Mutating a nanobody against an Asp23/Gls24 family protein

The target, an Asp23/Gls24 family envelope stress response protein from Microbacterium: MSTPLTSTGLSPIVRGVAGVTDAYSPRPALTQVADMATAALRGAAVPPPEVVVETAGDVVSVSTRIAVDRAASAADVARGVADALLDQLPDGATVSVDVGRIS

The starting binder, a nanobody numbered sequentially along its chain: EVQLAESGGGLVEPGGSLRLSCAASGRTYSIESMGWGRQAPGKQRELVATISSDGSAKYVDSVKGRFTISRDNAKNTVYLQMNSLKPEDTAVYYCNARLPLRPNIYRKSWGQGTQVTVSS

Folding the sequences together gives this model.
């Protein structure tokens, strides 16, 4: 019943929000290329994380990038994603939701 | 910078009703939505109901038709009317408020909680 505070545990929550058509890594493109190259050298297929969880001291920060249905309000969908993620996170956590695509 | 005060919890028999209140104080002009979550013993906190500043409400499926969230904008207060209560509704109920920190960056403030116990 617990949701792990990891990309794998949080990604289904993001994708389950009404109006989200896709989720993809909030990380810079260069970082994603480096991670994929490292995985390929080891023979592993490790996709870039769609949800990044960072902890600095006691502060948990979660970020994601989403694609939004063209019939939906991007702002409302982004707020819905933020609500869904914040509900899983400890008090004082922050959530960043970037809308990278409307499709 | 936003403080939330819950009240109205208590002990009630199955089928009974309770009305929870949550008053917000501090920098209330920045609140985008308010709502309620609950945490039963041994379980993770779950969303119960949310209401945005325009009065739009959303509910988790397990409470639809039984619980109603409403708000009094003049008092910065939200209410949760809980009808047809069941033992599985037993939990600490926490008020929350979602605040934007910057564009696309959000945080929730949570209250201290009020206990609701449904027992025969």
């Amino acid at each position: 019943m617990s949701t792990p505070l990891t990309s794998t545990g949080l990604s289904p929550i993001v994708r389950g929000v009404a109006g989200v058509t896709d989720a993809y890594s909030p990380r810079p493109a260069l970082t994603q290329v480096a991670d994929m190259a490292t995985a390929a050298l080891r023979g592993a297929a490790v996709p870039p994380p769609e949800v990044v969880v960072e902890t600095a001291g006691d502060v948990v920060s979660v970020s994601t990038r989403i694609a939004v249905d063209r019939a939906a309000s991007a702002a409302d969908v982004a707020r819905g994603v933020a609500d869904a993620l914040l509900d899983q996170l400890p008090d004082g956590a922050t959530v960043s939701v970037d809308v990278g695509r409307i499709s | 910078e936003v403080q939330l005060a819950e009240s109205g919890g208590g002990l009630v028999e199955p089928g009974g009703s309770l009305r929870l209140s949550c008053a917000a104080s501090g920098r209330t002009y920045s609140i985008e939505s308010m709502g309620w979550g609950r945490q039963a013993p041994g379980k993770q906190r779950e969303l119960v109901a949310t209401i945005s500043s325009d009065g739009s409400a959303k509910y988790v499926d397990s409470v639809k038709g039984r619980f109603t969230i409403s708000r009094d904008n003049a008092k910065n207060t939200v209410y949760l009317q809980m009808n047809s209560l069941k033992p599985e509704d037993t939990a600490v109920y926490y008020c929350n408020a979602r605040l934007p920190l910057r564009p696309n960056i959000y945080r929730k403030s949570w209250g201290q909680g009020t206990q609701v116990t449904v027992s025969s």

The site comprised a target helix bearing Arg79, Ala82, Asp83, Leu86 and Asp87, a loop containing Asp91, and a strand from Thr94 to Val97. The binder met it through CDR3, with additional contacts from CDR1 and the framework. All structures and outcomes were computed, not measured, and reflect how a model rated each interface.

1. The first variant combined E32H in CDR1 with I105T in CDR3. Glu32 had formed a salt bridge with target Arg79, and Ile105 had rested against target Ser96. Due to these mutations, the predicted interaction was reinforced, and both were kept. His32 still touched Arg79 and hydrogen-bonded to target Asp83, Thr105 hydrogen-bonded to Ser96, and binder Arg98 gained a salt bridge to target Asp87. Better-matched polar partners may have helped, although neither mutation was tested alone.

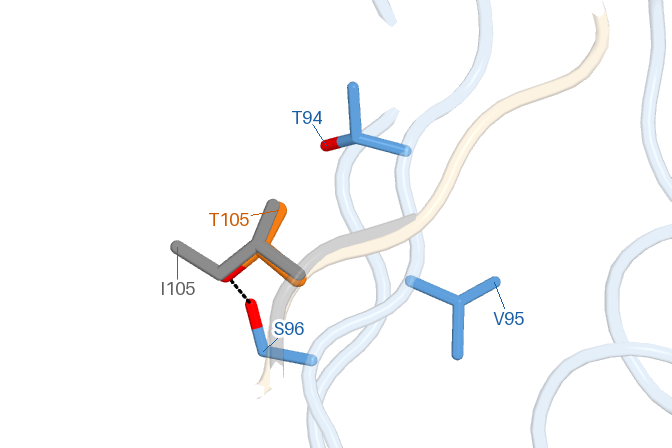
I105T beside target Thr94, Val95 and Ser96, with the old side chain gray, the new one orange and target residues blue. Only one of the repeated predictions is pictured each time, with dashes for its possible hydrogen bonds; the text goes by what most predictions agree on, which may be fewer bonds.

2. Y106T shortened a CDR3 residue that lay against target Arg79 and Ala82 and shared a backbone hydrogen bond with target Val95. The binder bearing it was predicted to fall far below the best design so far, and could not be placed reliably. Threonine probably lacked the ring's reach across the helix.

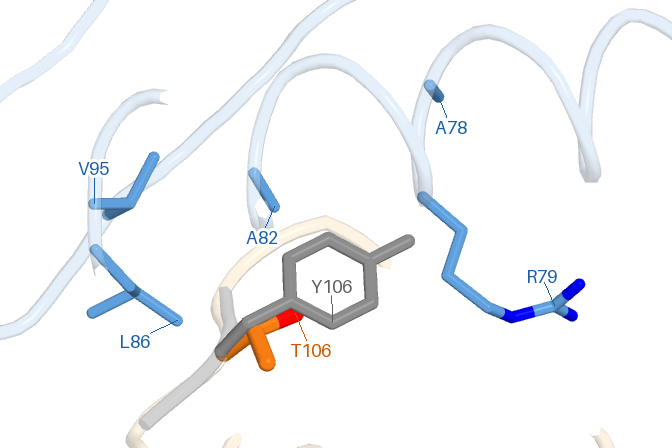
Y106T with target Ala78, Arg79, Ala82, Leu86 and Val95.

3. L101Y and N104V altered CDR3, where Leu101 grazed target Thr94 and Asn104 bonded to target Val97, backbone to backbone. When assessed, this variant did far worse in predicted binding. Its position on the target was uncertain, leaving no contacts to show which mutation was responsible.

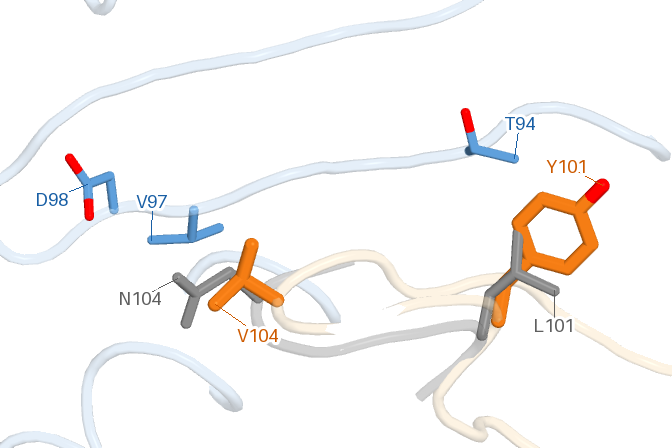
N104V and L101Y with target Thr94, Val97 and Asp98.

4. K108L replaced a CDR3 lysine that leaned on target Leu86 and hydrogen-bonded to its backbone. The computed verdict was an impaired binder, with no dependable docking arrangement. Leucine could offer nonpolar contact but no side-chain hydrogen bond, so the lysine's charged tip probably mattered.

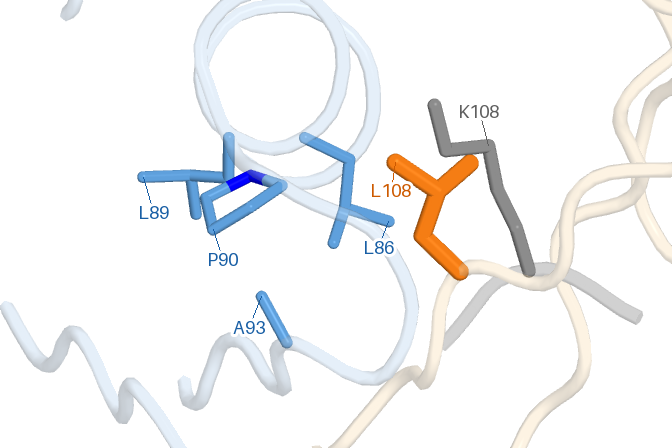
K108L with target Leu86, Leu89, Pro90 and Ala93.

5. L99Y and N104G were combined in CDR3. Leu99 had no lasting target contact, while Asn104 held the backbone bond to target Val97. The prediction was a probable improvement, and both were carried forward. Gly104 preserved that bond, and Tyr99 made no consistent contact. Binder Arg98 settled against target Asp83, and binder Lys108 gained a salt bridge to target Asp87. The pair may have acted indirectly, through the shape of the loop.

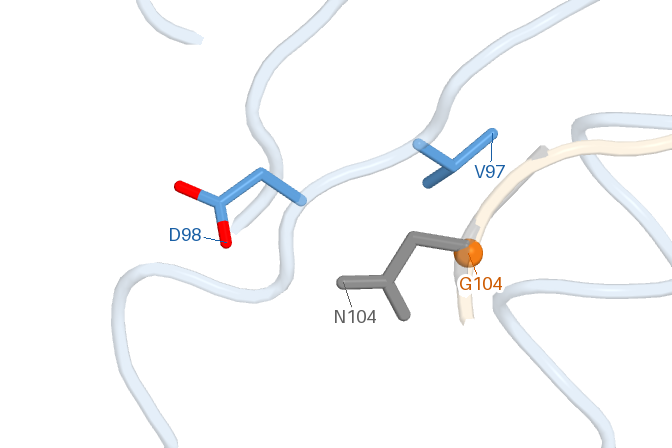
N104G with target Val97 and Asp98.

6. S33D changed a CDR1 serine that brushed target Asp83, while Y106Q removed the ring lying on target Arg79 and Ala82. Together they strongly disfavored predicted binding, and no reliable complex emerged. Losing the ring could have sufficed, but a carboxylate near Asp83 may also have been repelled.

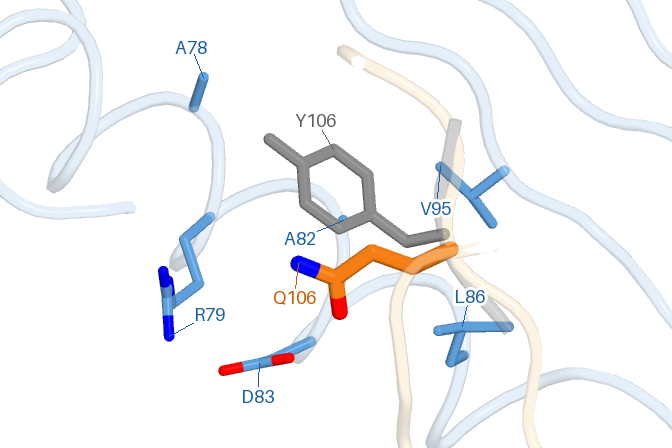
Y106Q with target Ala78, Arg79, Ala82, Asp83, Leu86 and Val95.

7. G104L added a side chain where the binder's backbone paired with target Val97. With this mutation, the modelled interaction was undermined. The backbone bond survived and leucine gained no contacts, so the interface offered no clear explanation. Glycine's conformational freedom may have suited the loop.

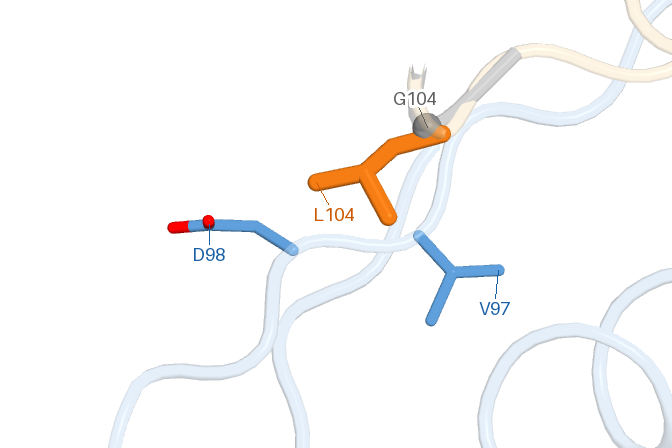
G104L with target Val97 and Asp98.

8. R98H replaced the CDR3 arginine that formed salt bridges with target Asp83 and Asp87. The resulting binder was predicted to perform like the best design so far, and the mutation was not kept. His98 hydrogen-bonded to Asp83 and nestled against it and target Leu86, apparently compensating for the lost salt bridges.

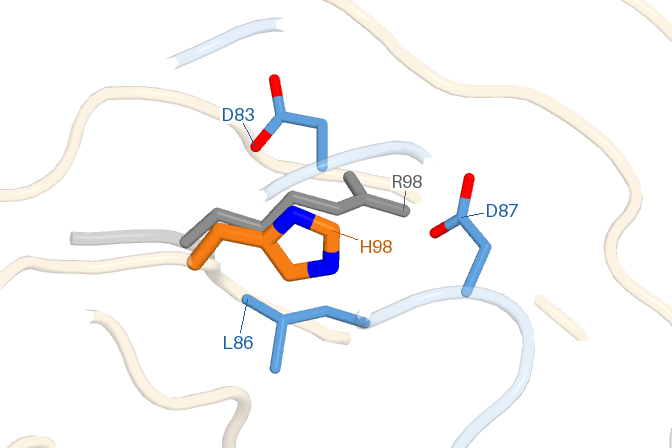
R98H with target Asp83, Leu86 and Asp87.

9. Y106I and R107T changed neighboring CDR3 residues. Tyr106 covered target Arg79 and Ala82, while Arg107 only skimmed target Leu86 and Gly92 through Thr94. On assessment, predicted binding was far poorer, and the binder's placement was unresolved. Hydrophobicity alone may not have replaced the ring, although R107T confounded the comparison.

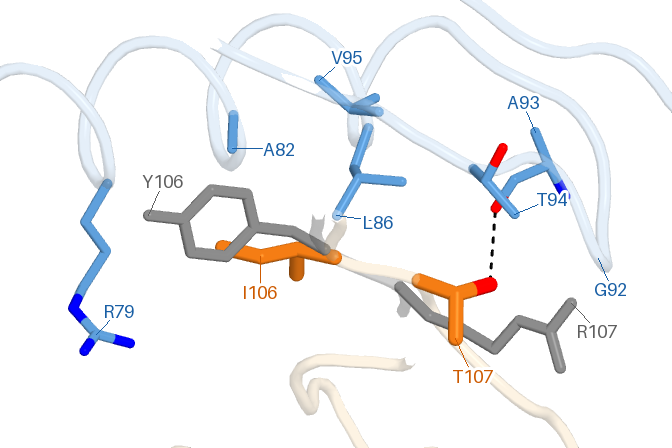
Y106I and R107T with target Arg79, Ala82, Leu86, Gly92, Ala93, Thr94 and Val95.

10. S33I and R107H altered two residues with marginal contacts, Ser33 near target Asp83 and Arg107 near the target loop. The predicted verdict was a weaker binder. Ile33 still scarcely reached Asp83, whereas His107 lay against target Gly92 and Thr94 and hydrogen-bonded to the Ala93 backbone. These added contacts did not explain the decline.

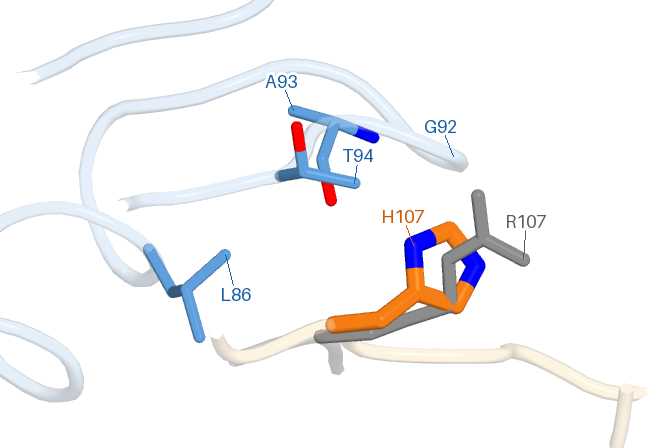
R107H with target Leu86, Gly92, Ala93 and Thr94.

11. S33Y put an aromatic ring in place of the serine bordering target Asp83. The model indicated a probable impairment. Tyr33 made only slight contact, and although binder Arg98, Arg107 and Lys108 gained contacts, Lys108 lost its salt bridge to target Asp87. Uncharged bulk may have disturbed its neighbors without complementing the acidic surface.

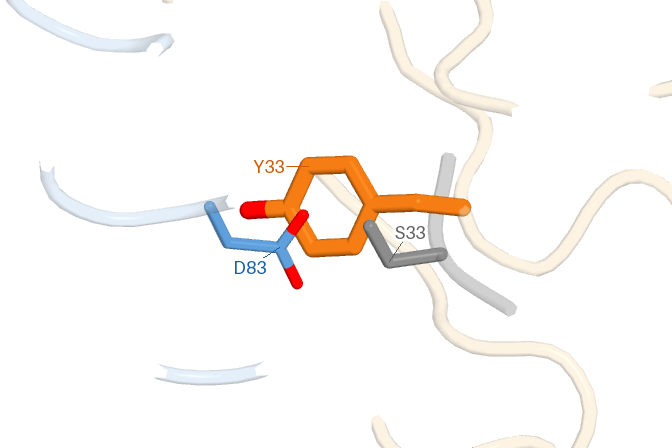
S33Y with target Asp83.

12. T105M and Y106I replaced the threonine hydrogen-bonded to target Ser96 and the tyrosine resting on the target helix. These CDR3 mutations heavily disfavored computed binding and left the binder without a trustworthy position. Removing both a hydroxyl and the ring was the likely cause, though their shares could not be separated.

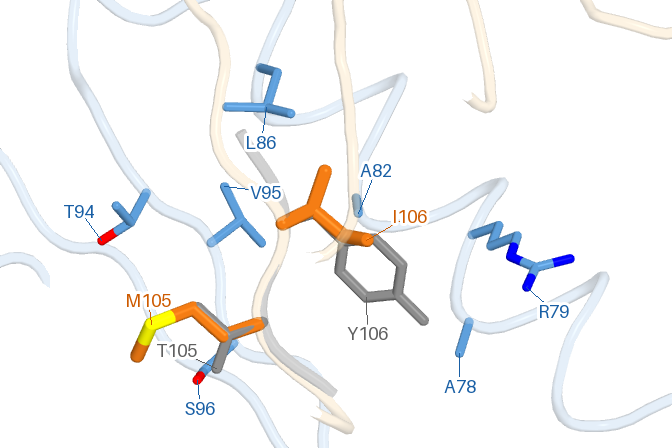
Y106I and T105M with target Ala78, Arg79, Ala82, Leu86, Thr94, Val95 and Ser96.

13. R98N exchanged the arginine bridging target Asp83 and Asp87 for a short, neutral amide. Due to this mutation, the predicted interaction was strengthened, and the variant became the best design so far. Asn98 hydrogen-bonded to Asp83 and touched target Leu86. Together with the histidine result, this suggested that the position needed no positive charge and suited a compact hydrogen-bonding group.

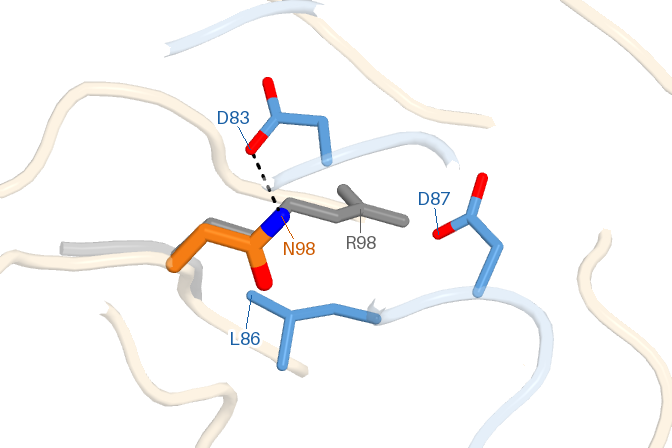
R98N with target Asp83, Leu86 and Asp87.

14. H32N and L101G shrank two binder residues. His32 touched target Arg79 and hydrogen-bonded to Asp83, while Leu101 grazed target Thr94. The binder bearing both was predicted to underperform the best design so far by a wide margin. Asn32 retained only the Arg79 contact, Gly101 made no stable contact, and binder Thr105 lost its bond to target Ser96. The two missing hydrogen bonds plausibly contributed, but neither mutation could be singled out.

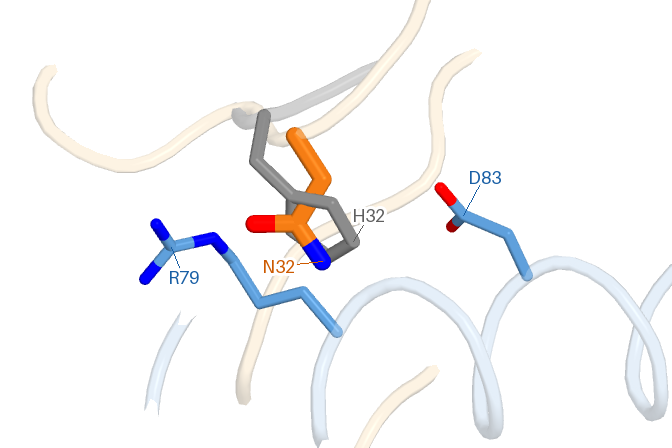
H32N with target Arg79 and Asp83.

15. Y106P placed proline where the binder's tyrosine lay on the target helix and paired with the backbone of target Val95. Assessment predicted far weaker binding, with no well-defined complex. Proline lacks both an aromatic ring and a backbone NH, so it may have compromised the helix contact and strand pairing together.

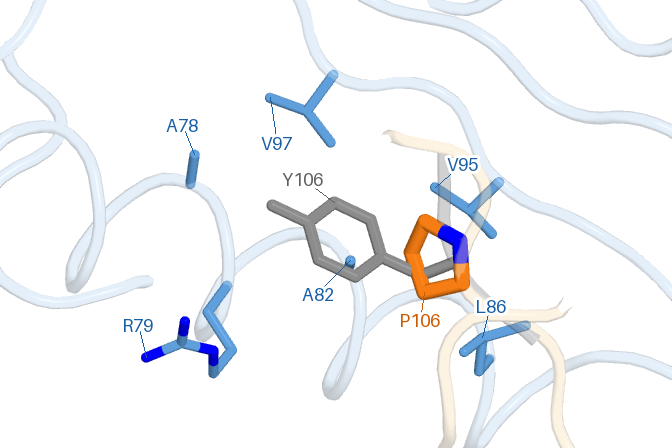
Y106P with target Ala78, Arg79, Ala82, Leu86, Val95 and Val97.

16. S33R lengthened the CDR1 residue at the fringe of target Asp83. The computed verdict was an improved binder, and the mutation was retained. Arg33 lay along Asp83 and formed a salt bridge with target Asp87, although binder Asn98 lost contact with target Leu86. Arginine probably supplied the combination of reach and positive charge that the other residues tried here lacked.

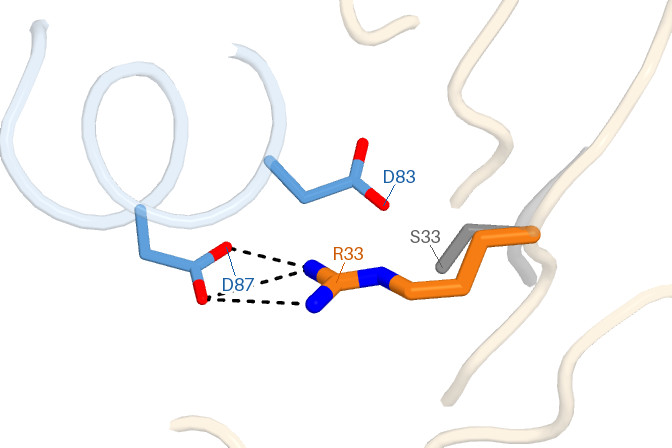
S33R with target Asp83 and Asp87.

17. Y106D substituted a carboxylate for the binder's ring on target Arg79 and Ala82. The prediction was a large impairment. Asp106 kept the Ala82 contact and the backbone bond to target Val95, but lost Arg79 and sat near the negatively charged target Asp83. Repulsion probably compounded the loss of the ring.

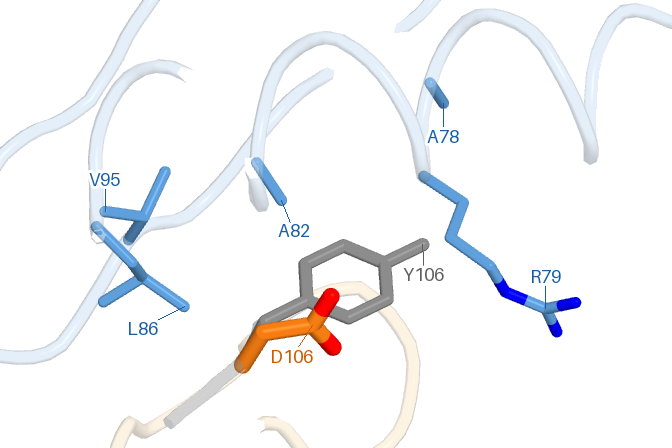
Y106D with target Ala78, Arg79, Ala82, Leu86 and Val95.

18. G104R and Y106T changed the CDR3 residues whose backbones paired with target Val97 and Val95, removing the ring from Arg79 and Ala82. The pair disfavored predicted binding. Both backbone bonds persisted, Arg104 formed a salt bridge with target Asp98, and Thr106 touched target Ala82 and Leu86 but not Arg79. The decline was milder than for Y106T alone, perhaps owing to the new salt bridge, although the parent designs also differed.

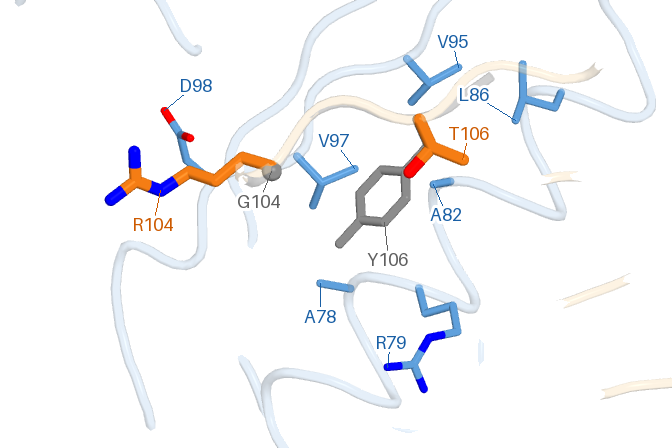
Y106T and G104R with target Ala78, Arg79, Ala82, Leu86, Val95, Val97 and Asp98.

The best design overall was variant 16, carrying E32H, S33R, R98N, L99Y, N104G and I105T. It was predicted to bind far better than the starting nanobody, and its interface was modelled with confidence.

Its sequence: EVQLAESGGGLVEPGGSLRLSCAASGRTYSIHRMGWGRQAPGKQRELVATISSDGSAKYVDSVKGRFTISRDNAKNTVYLQMNSLKPEDTAVYYCNANYPLRPGTYRKSWGQGTQVTVSS

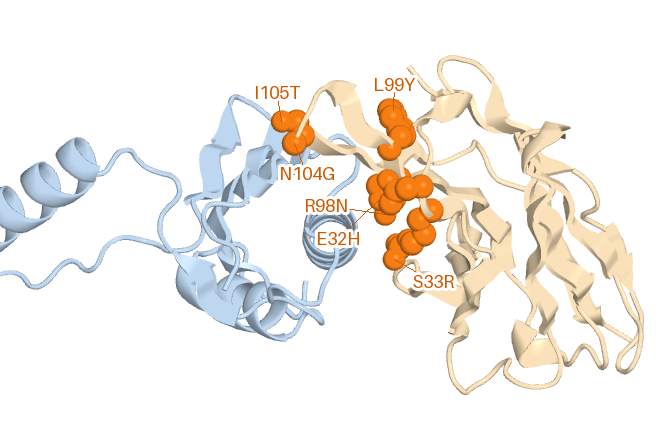
The final complex, with the target pale blue, the binder pale orange and side chains that differ from the start as orange spheres.

The predictions favored a binder that gripped the target's strand and helix together. Along the strand, binder residues 104 and 106 made backbone bonds to Val97 and Val95, with glycine preferred to leucine at 104 and a threonine at 105 bonding to Ser96. Tyr106 reached across to target Arg79 and Ala82, and every variant lacking it fared worse, although no other aromatic residue was tried.

On the acidic part of the helix, the predictions favored neutral hydrogen-bond donors for target Asp83, supplied by His32 and Asn98, and long, positive side chains for target Asp87, supplied by Arg33 and Lys108. Framework residues completed the interface, with Leu47 against target Asp87 and Arg45 and Trp110 engaging target Asp91. The predictions argued against replacing Tyr106, bringing negative charge near Asp83, placing uncharged bulk at position 33, or exchanging Lys108 for a nonpolar residue.